# Reshaping a minibinder against a Streptomyces DUF3052 protein

The target is a DUF3052 family protein from Streptomyces: MGYAETMRLRAGQAVREIGADDDTDDEIRDDVRRVTGRELLDDTSEEVADAVLWWWREGDGDLVSELTDEAGPLVEGGSIWVLTPRQGKPGHIPVLEMAELADDAGLRVRVATPLGSWTGHDLYRP

The starting design is a 64-residue minibinder: SFSYETILEALRAALEEGDDEEVIRILERMKRKNFDFEYLYPAVKEVAEKNKNYDLLRKLEGVR

Co-folded model of the target and the binder:
Amino acid sequence: MGYAETMRLRAGQAVREIGADDDTDDEIRDDVRRVTGRELLDDTSEEVADAVLWWWREGDGDLVSELTDEAGPLVEGGSIWVLTPRQGKPGHIPVLEMAELADDAGLRVRVATPLGSWTGHDLYRP
Amino acid sequence: SFSYETILEALRAALEEGDDEEVIRILERMKRKNFDFEYLYPAVKEVAEKNKNYDLLRKLEGVR
């Protein structure tokens, strides 16, 4: 199953990318662009996103605050995919801790699943 | 705090990733919450035995 299919993305969907850096997995980004047929939106875009692709490492900041801000403009039923480094990698965040952070932001983890060397956490507004 | 469904998904994800320490942390939480611990602990132990994951087996003894 490809990355975008795992993330339940479809043709035409707008995906906002946050937190891309040198450690970002270009295969994931390329697959998302291929399946949606669109370029990723950056944080300056005013377009309402269908989903968010968020590269997050422990130490990047206050995830709860940032999730709270990002959940508001997301389309109803949309997913915030928070990608954290896999276990054993710098910046890894345990899956139960991610669930706690999501809860503090008023969100819930639907599923957490491997995406290459990252773990994808599917966050949504319940 | 968390619903049973949320904790169960975290357990499934930790097992899939091979994050043995997180598996133990989650099982301890389930034990405290009485969330199917008596059924899930043997299932996790059986998976660890089948996979010859001796580090996890050693850690599981501490949760019992």

The site spans a target helix carrying V95, L96, A99, E100 and D103, a strand running from R108 to P114, and loop residues including R86, Q87 and P94. The binder meets it with its N-terminal loop, its first two helices and the loop between them.

All structures and binding effects described here are computed, and none has been measured. Each variant is compared with its parent, the best design up to that point.

## Around the target helix

The first substitution is E22->V in binder helix 2. The glutamate rests against target P94 and V95 and hydrogen-bonds to the backbone of L96. The variant is predicted to perform worse than the parent, and it cannot be placed reliably on the target. A carboxylate suits the exposed amides at the start of a helix, and valine probably suffers from having no way to accept that bond.

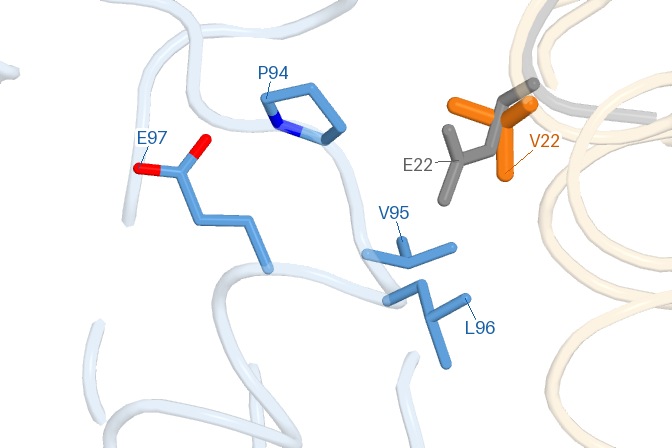
E22->V overlaid on the parent's pose, with the old side chain gray, the new one orange, and target P94, V95, L96 and E97 blue. The close-ups each come from a single predicted structure, whose polar contacts are dashed; the description keeps to bonds found in a majority of the models.

F2->P and D19->E come together, both in binder loops. F2 lies against target L96, A99, E100 and D103, and D19 touches Q87. With both changes, the binder is expected to bind about as before, and the parent is kept. E19 still touches Q87, but P2 reaches only E100, and binder E22 loses V95. The ring's broad contact may be worth little, unless E19 compensates.

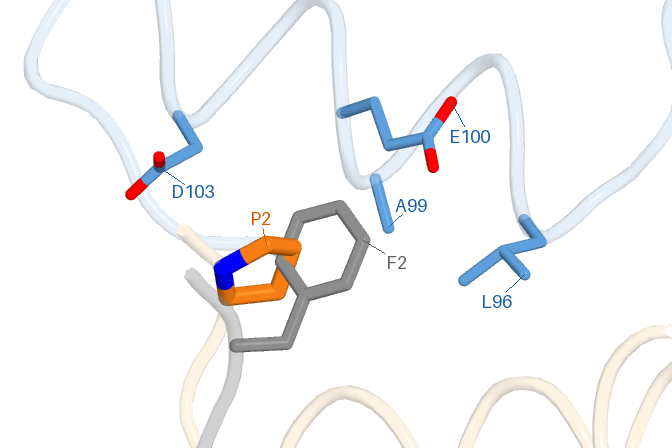
F2->P beside target L96, A99, E100 and D103.

R25->F replaces a helix 2 arginine that only grazes target P94. The substitution seems to hurt predicted binding. No dependable pose emerges, and so faint an original contact does not explain the loss.

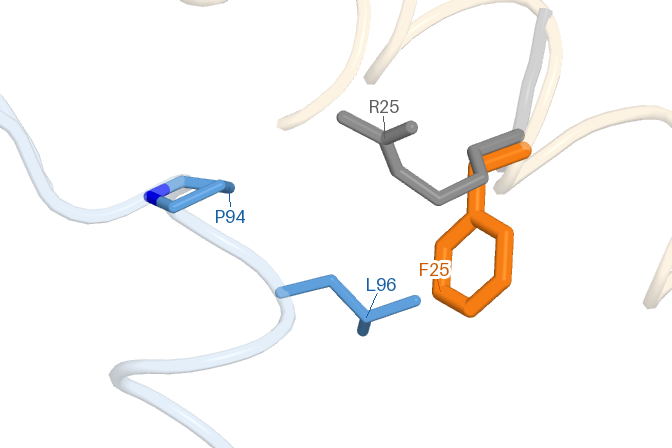
R25->F overlaid on the parent's pose, near target P94 and L96.

## Polar contacts across the strand, loops and helix

E5->L and R12->M both alter binder helix 1. E5 forms a salt bridge with target R108, while R12 hydrogen-bonds to the backbone of A112. With the pair applied, modelled binding is reduced, and the binder's placement is uncertain. Neither hydrophobic side chain can reproduce the old polar interaction, though either could be responsible.

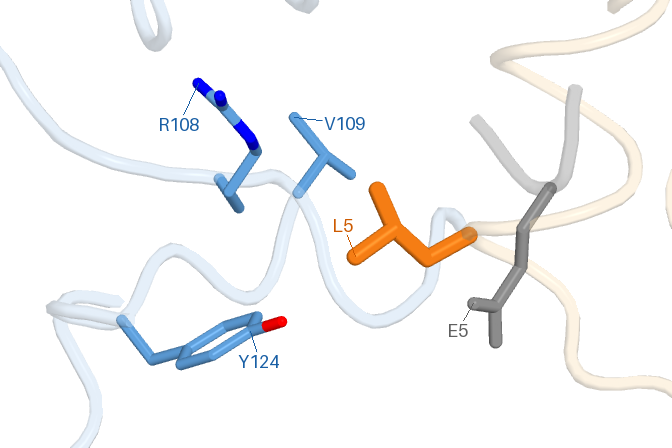
E5->L with target R108, V109 and Y124.

The next variant combines E17->Q and E22->K. Binder E17 touches and hydrogen-bonds to target T119, and E22 sits at the start of the target helix. This binder is predicted to underperform the parent and has no well-defined pose. Lysine cannot accept a bond from a backbone amide, which fits the valine result, but the glutamine may contribute too.

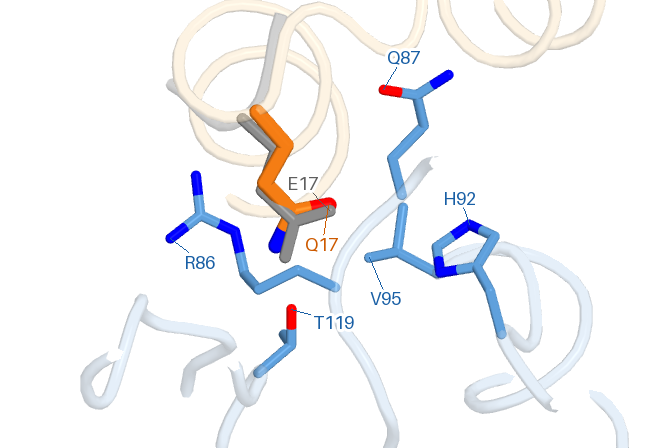
E17->Q overlaid on the parent's pose, among target R86, Q87, H92, V95 and T119.

E9->A is paired with D19->G. Binder E9 lies against target V111 and hydrogen-bonds to the A112 backbone, while D19 meets Q87. In the prediction, the variant fares worse than the parent, with no trustworthy placement. Alanine removes the strand-facing carboxylate and glycine may loosen the binder's loop, and the two effects cannot be separated.

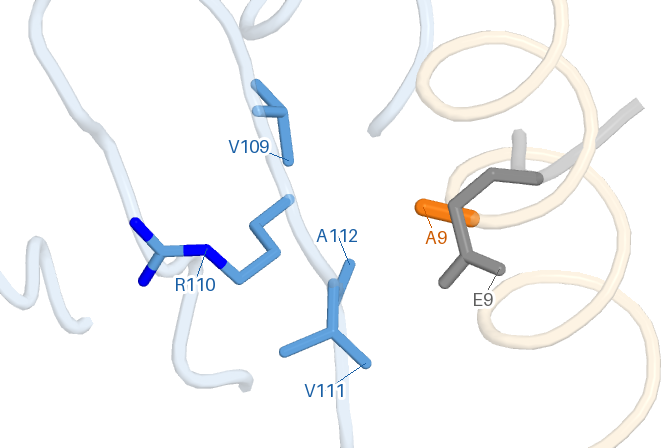
E9->A alongside target V109, R110, V111 and A112.

D19->N changes only the binder loop residue beside target Q87. The binder is expected to bind less avidly, and its new contacts are unresolved. Asparagine is close to aspartate in size, so the negative charge may matter. That would fit the earlier paired variants, where glutamate is tolerated and glycine accompanies a loss.

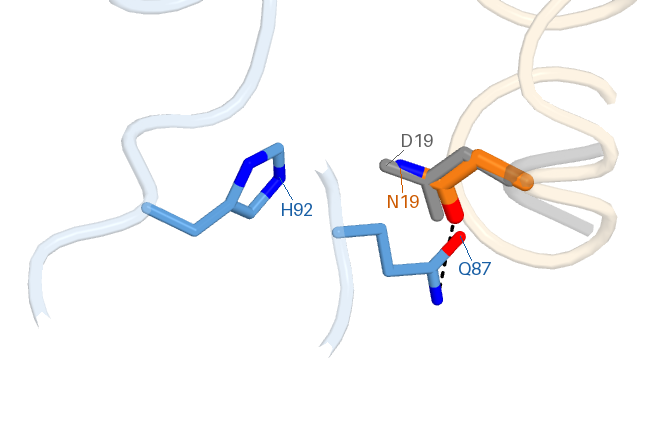
D19->N near target Q87 and H92.

E22->R and I26->L change neighboring turns of binder helix 2, where E22 bonds to the backbone of target L96 and I26 leans on the same residue. Together they appear to harm computed binding, leaving no reliable pose. Losing the carboxylate at 22 is again a plausible cause, although the leucine's share is unknown.

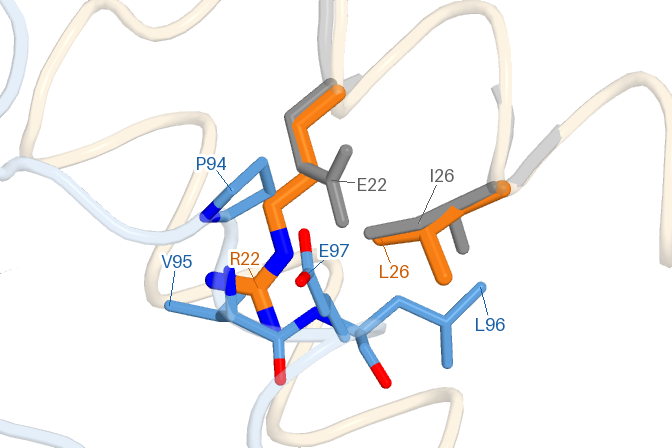
E22->R and I26->L overlaid on the parent's pose, by target P94, V95, L96 and E97.

E5->L now comes with R29->H. Binder E5 pairs with target R108, and R29 both touches L96 and forms a salt bridge with E100. With these substitutions, predicted binding drops and the pose becomes uncertain. Leucine is uncharged and histidine mostly so, and the loss of either salt bridge could account for it.

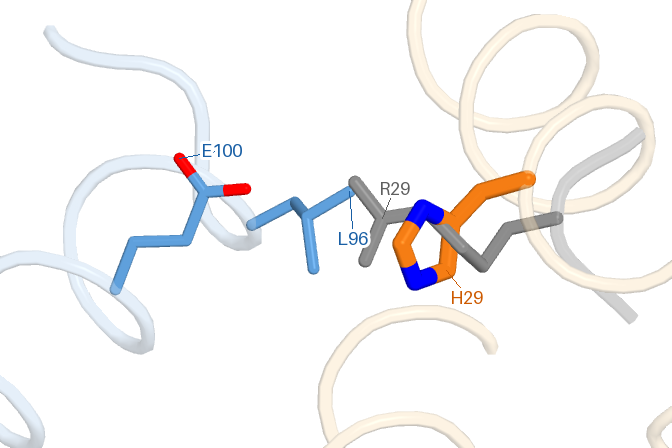
R29->H opposite target L96 and E100.

E9->D shortens the binder side chain that meets target V111 and the A112 backbone, while keeping its charge. The variant underperforms the parent in the calculation and cannot be positioned with confidence. Reach may be limiting in this particular parent, but there are no new contacts to confirm it.

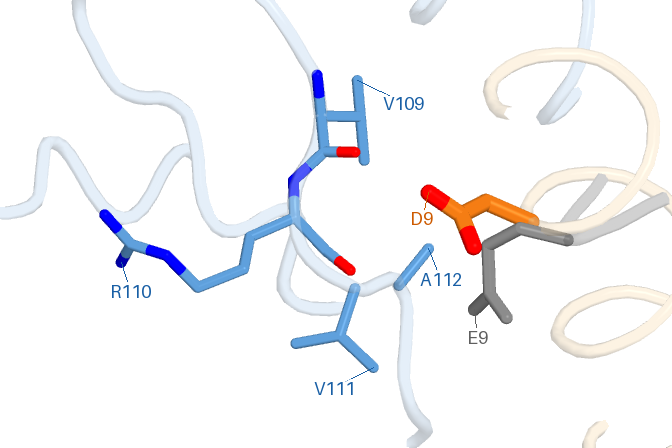
E9->D against target V109, R110, V111 and A112.

## The binder's N-terminal loop and helix 1

S3->P replaces a binder loop serine that only brushes target R108. Against the target, this variant is predicted to perform better than the parent. The proline now rests against R108. Its ring offers a nonpolar surface to the long arginine side chain, and its restricted backbone may also steady the loop. S3->P is carried forward.

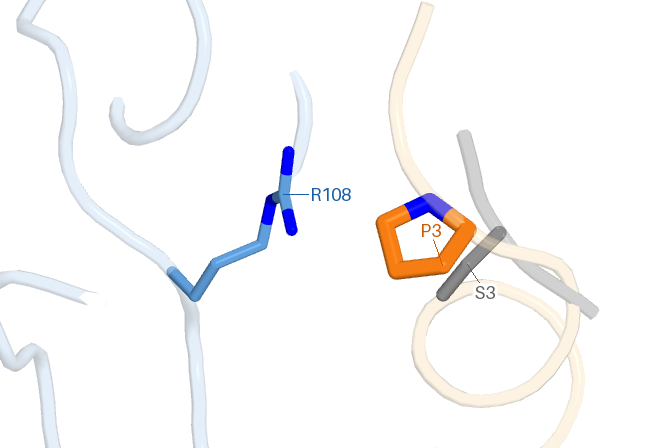
S3->P next to target R108.

On this parent, F2->W is combined with E17->H. Binder F2 now touches target L96, E100 and D103. E17 forms a salt bridge with target R86, lies against Q87, and hydrogen-bonds to the Q87 backbone and to T119. The variant is expected to bind far less avidly, and no convincing pose is found. Tryptophan may be too bulky, histidine probably forfeits the salt bridge, and either could dominate.

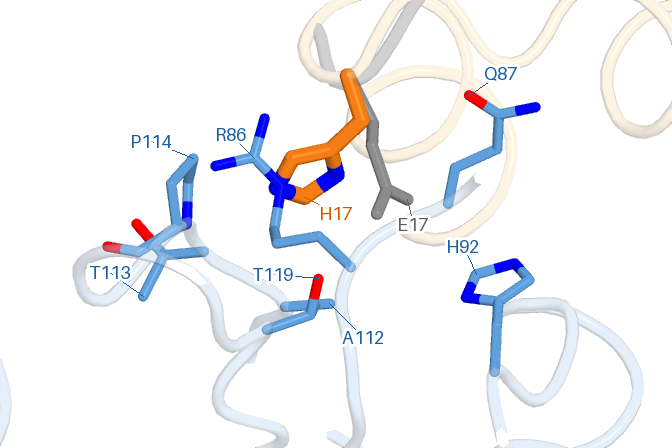
E17->H overlaid on the parent's pose, with target residues including R86, Q87, H92 and T119.

F2->N and E17->S put small polar residues at the same positions, which face the target helix and the R86 loop respectively. The pair seems to hurt predicted binding severely, again without a settled pose. Both this variant and the previous one remove the acid opposite R86, making it a natural suspect, but both also change position 2.

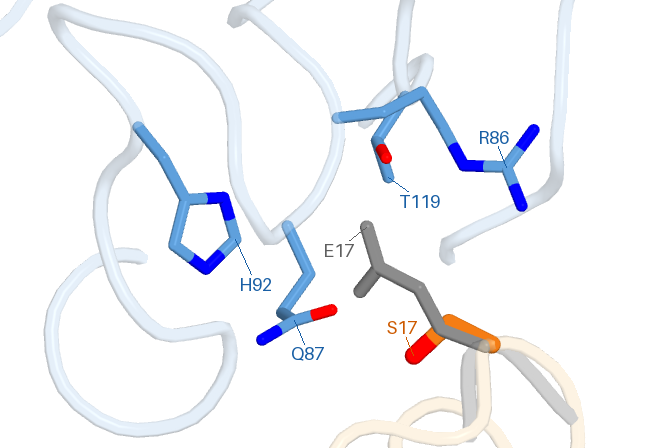
E17->S overlaid on the parent's pose, with target R86, Q87, H92 and T119.

F2->L, on its own, replaces the ring lying against target L96, E100 and D103. Modelled binding is greatly enhanced. L2 keeps E100 and D103 and exchanges L96 for A99. A branched aliphatic side chain may fit the shallow surface over this alanine better than a flat ring, while reaching farther than proline. F2->L joins S3->P in the parent.

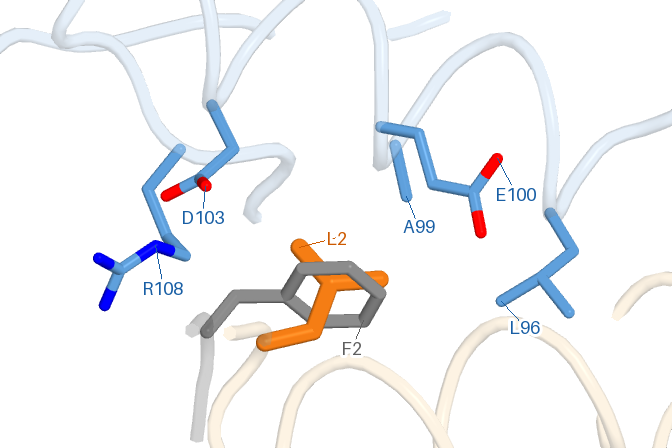
F2->L with target L96, A99, E100, D103 and R108.

E9->D is tried in this new background, where the glutamate still contacts target V111 and the A112 backbone. The binder is predicted to perform like the parent, so E9 stays. D9 keeps both interactions, while binder A10 and A13 gain contact with target V95 and A13 leaves A112. Perhaps the altered N-terminal loop lets helix 1 accommodate a shorter acid that the starting design tolerates poorly.

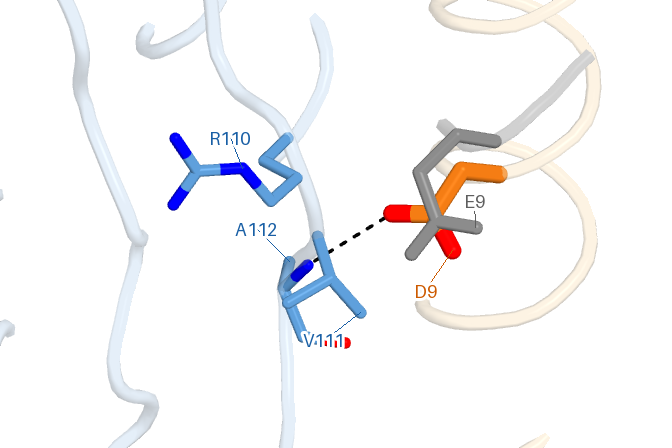
E9->D beside target R110, V111 and A112.

## The binder's helices and the patch around target L96

A10->L and R29->Y change binder helices 1 and 2 together. A10 touches target L96, and R29 forms a salt bridge with E100. The variant is computed to perform far better than the parent. L10 spreads across V95, L96 and A99, Y29 lies against L96, and binder E22 gains a hydrogen bond to the V95 backbone. The salt bridge goes, as do binder E16's contact with P114 and E17's bond to T119. Covering the hydrophobic face of the target helix plausibly outweighs those losses. Neither substitution can be credited alone, and both are carried forward.

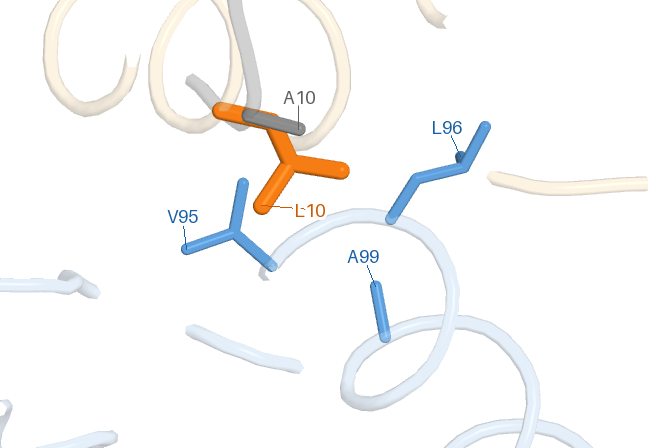
A10->L facing target V95, L96 and A99.

A13->Q comes with E22->L. Binder A13 makes only glancing contact with target A112, while E22 rests on P94 and V95 and bonds to the backbones of V95 and L96. The binder is expected to bind much less avidly and has no reliable placement. Glutamine may crowd the strand, but the result also matches every other variant lacking E22, as leucine cannot cap the target helix.

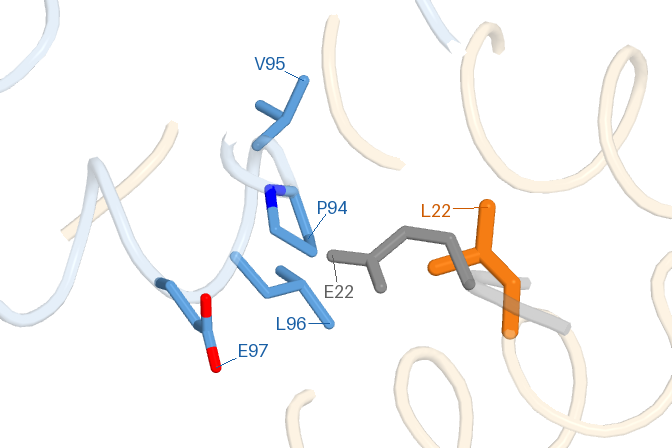
E22->L at target P94, V95, L96 and E97.

M30->A in binder helix 2 and P42->A in helix 3 replace residues that make no persistent contact with the target. The pair seems to help predicted binding, and both enter the parent. Neither alanine makes a lasting contact, so the interface does not explain the gain. Replacing a helical proline could favor the binder's fold, and trimming the methionine could adjust its packing, but both ideas are conjecture.

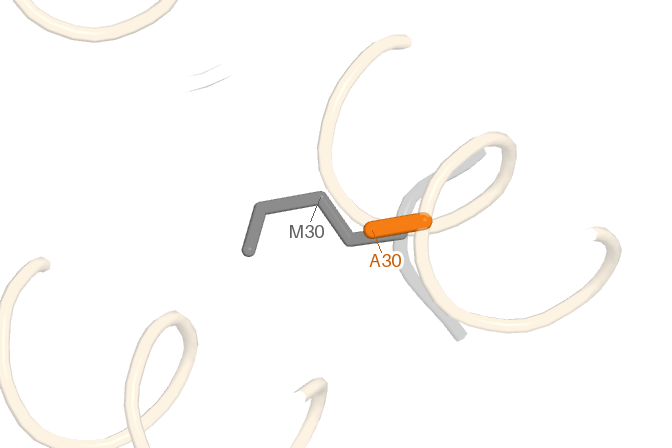
M30->A in the binder, with no target residue near enough to draw.

L10->N and Y29->W alter the binder leucine covering target V95, L96 and A99 and the tyrosine against L96. This binder is predicted to underperform the parent by a wide margin. It adopts a different pose in which neither new residue steadily touches the target. Asparagine is a poor match for a hydrophobic patch and tryptophan may not fit, so either could displace the binder.

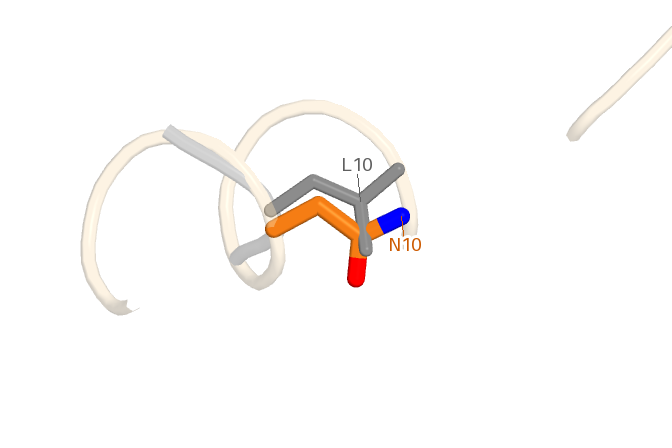
L10->N with the parent overlaid on the variant's pose and no target residue near enough to draw.

## The whole interface

The best design carries F2->L, S3->P, A10->L, R29->Y, M30->A and P42->A. It has a confidently modelled interface and is predicted to bind far better than the start.

Its sequence is: SLPYETILELLRAALEEGDDEEVIRILEYAKRKNFDFEYLYAAVKEVAEKNKNYDLLRKLEGVR

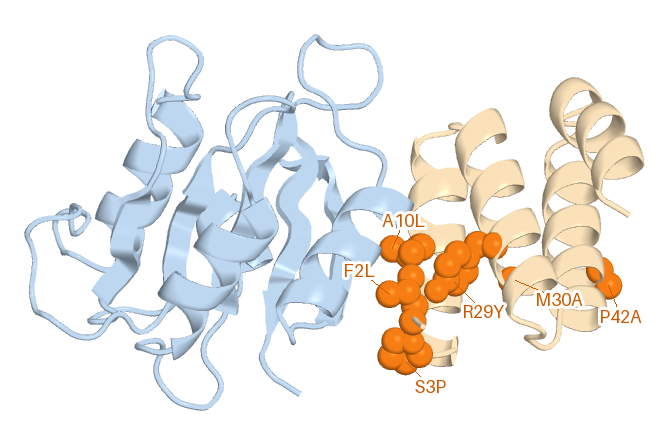
The final complex, with the target pale blue, the binder pale orange and the side chains that differ from the start as orange spheres.

The predictions favor nonpolar cover along the target helix. Binder L2 lies over A99, E100 and D103, L10 spans V95, L96 and A99, and Y29 flanks L96, although the evidence for 10 and 29 comes only from changing them together. Proline suits position 3 beside target R108, and alanines at 30 and 42 are favored as a pair without steady contact.

Around that patch, they favor specific polar partners. The best supported is binder E22, capping the target backbone at V95 and L96. Position 9 calls for an acid against V111 and the A112 backbone, with glutamate safer than aspartate, and position 19 appears to prefer an acid near Q87. Binder E17 opposite R86 and R12 at the A112 backbone also look worth keeping, though neither is changed in isolation.

The changes to avoid, on these predictions, are hydrophobic or basic residues at 22, neutral replacements for the acids at 9, 17 and 19, and phenylalanine at 25. Asparagine or tryptophan at 2, asparagine at 10 and tryptophan at 29 also deserve caution, since each appears in a paired variant with a large predicted loss.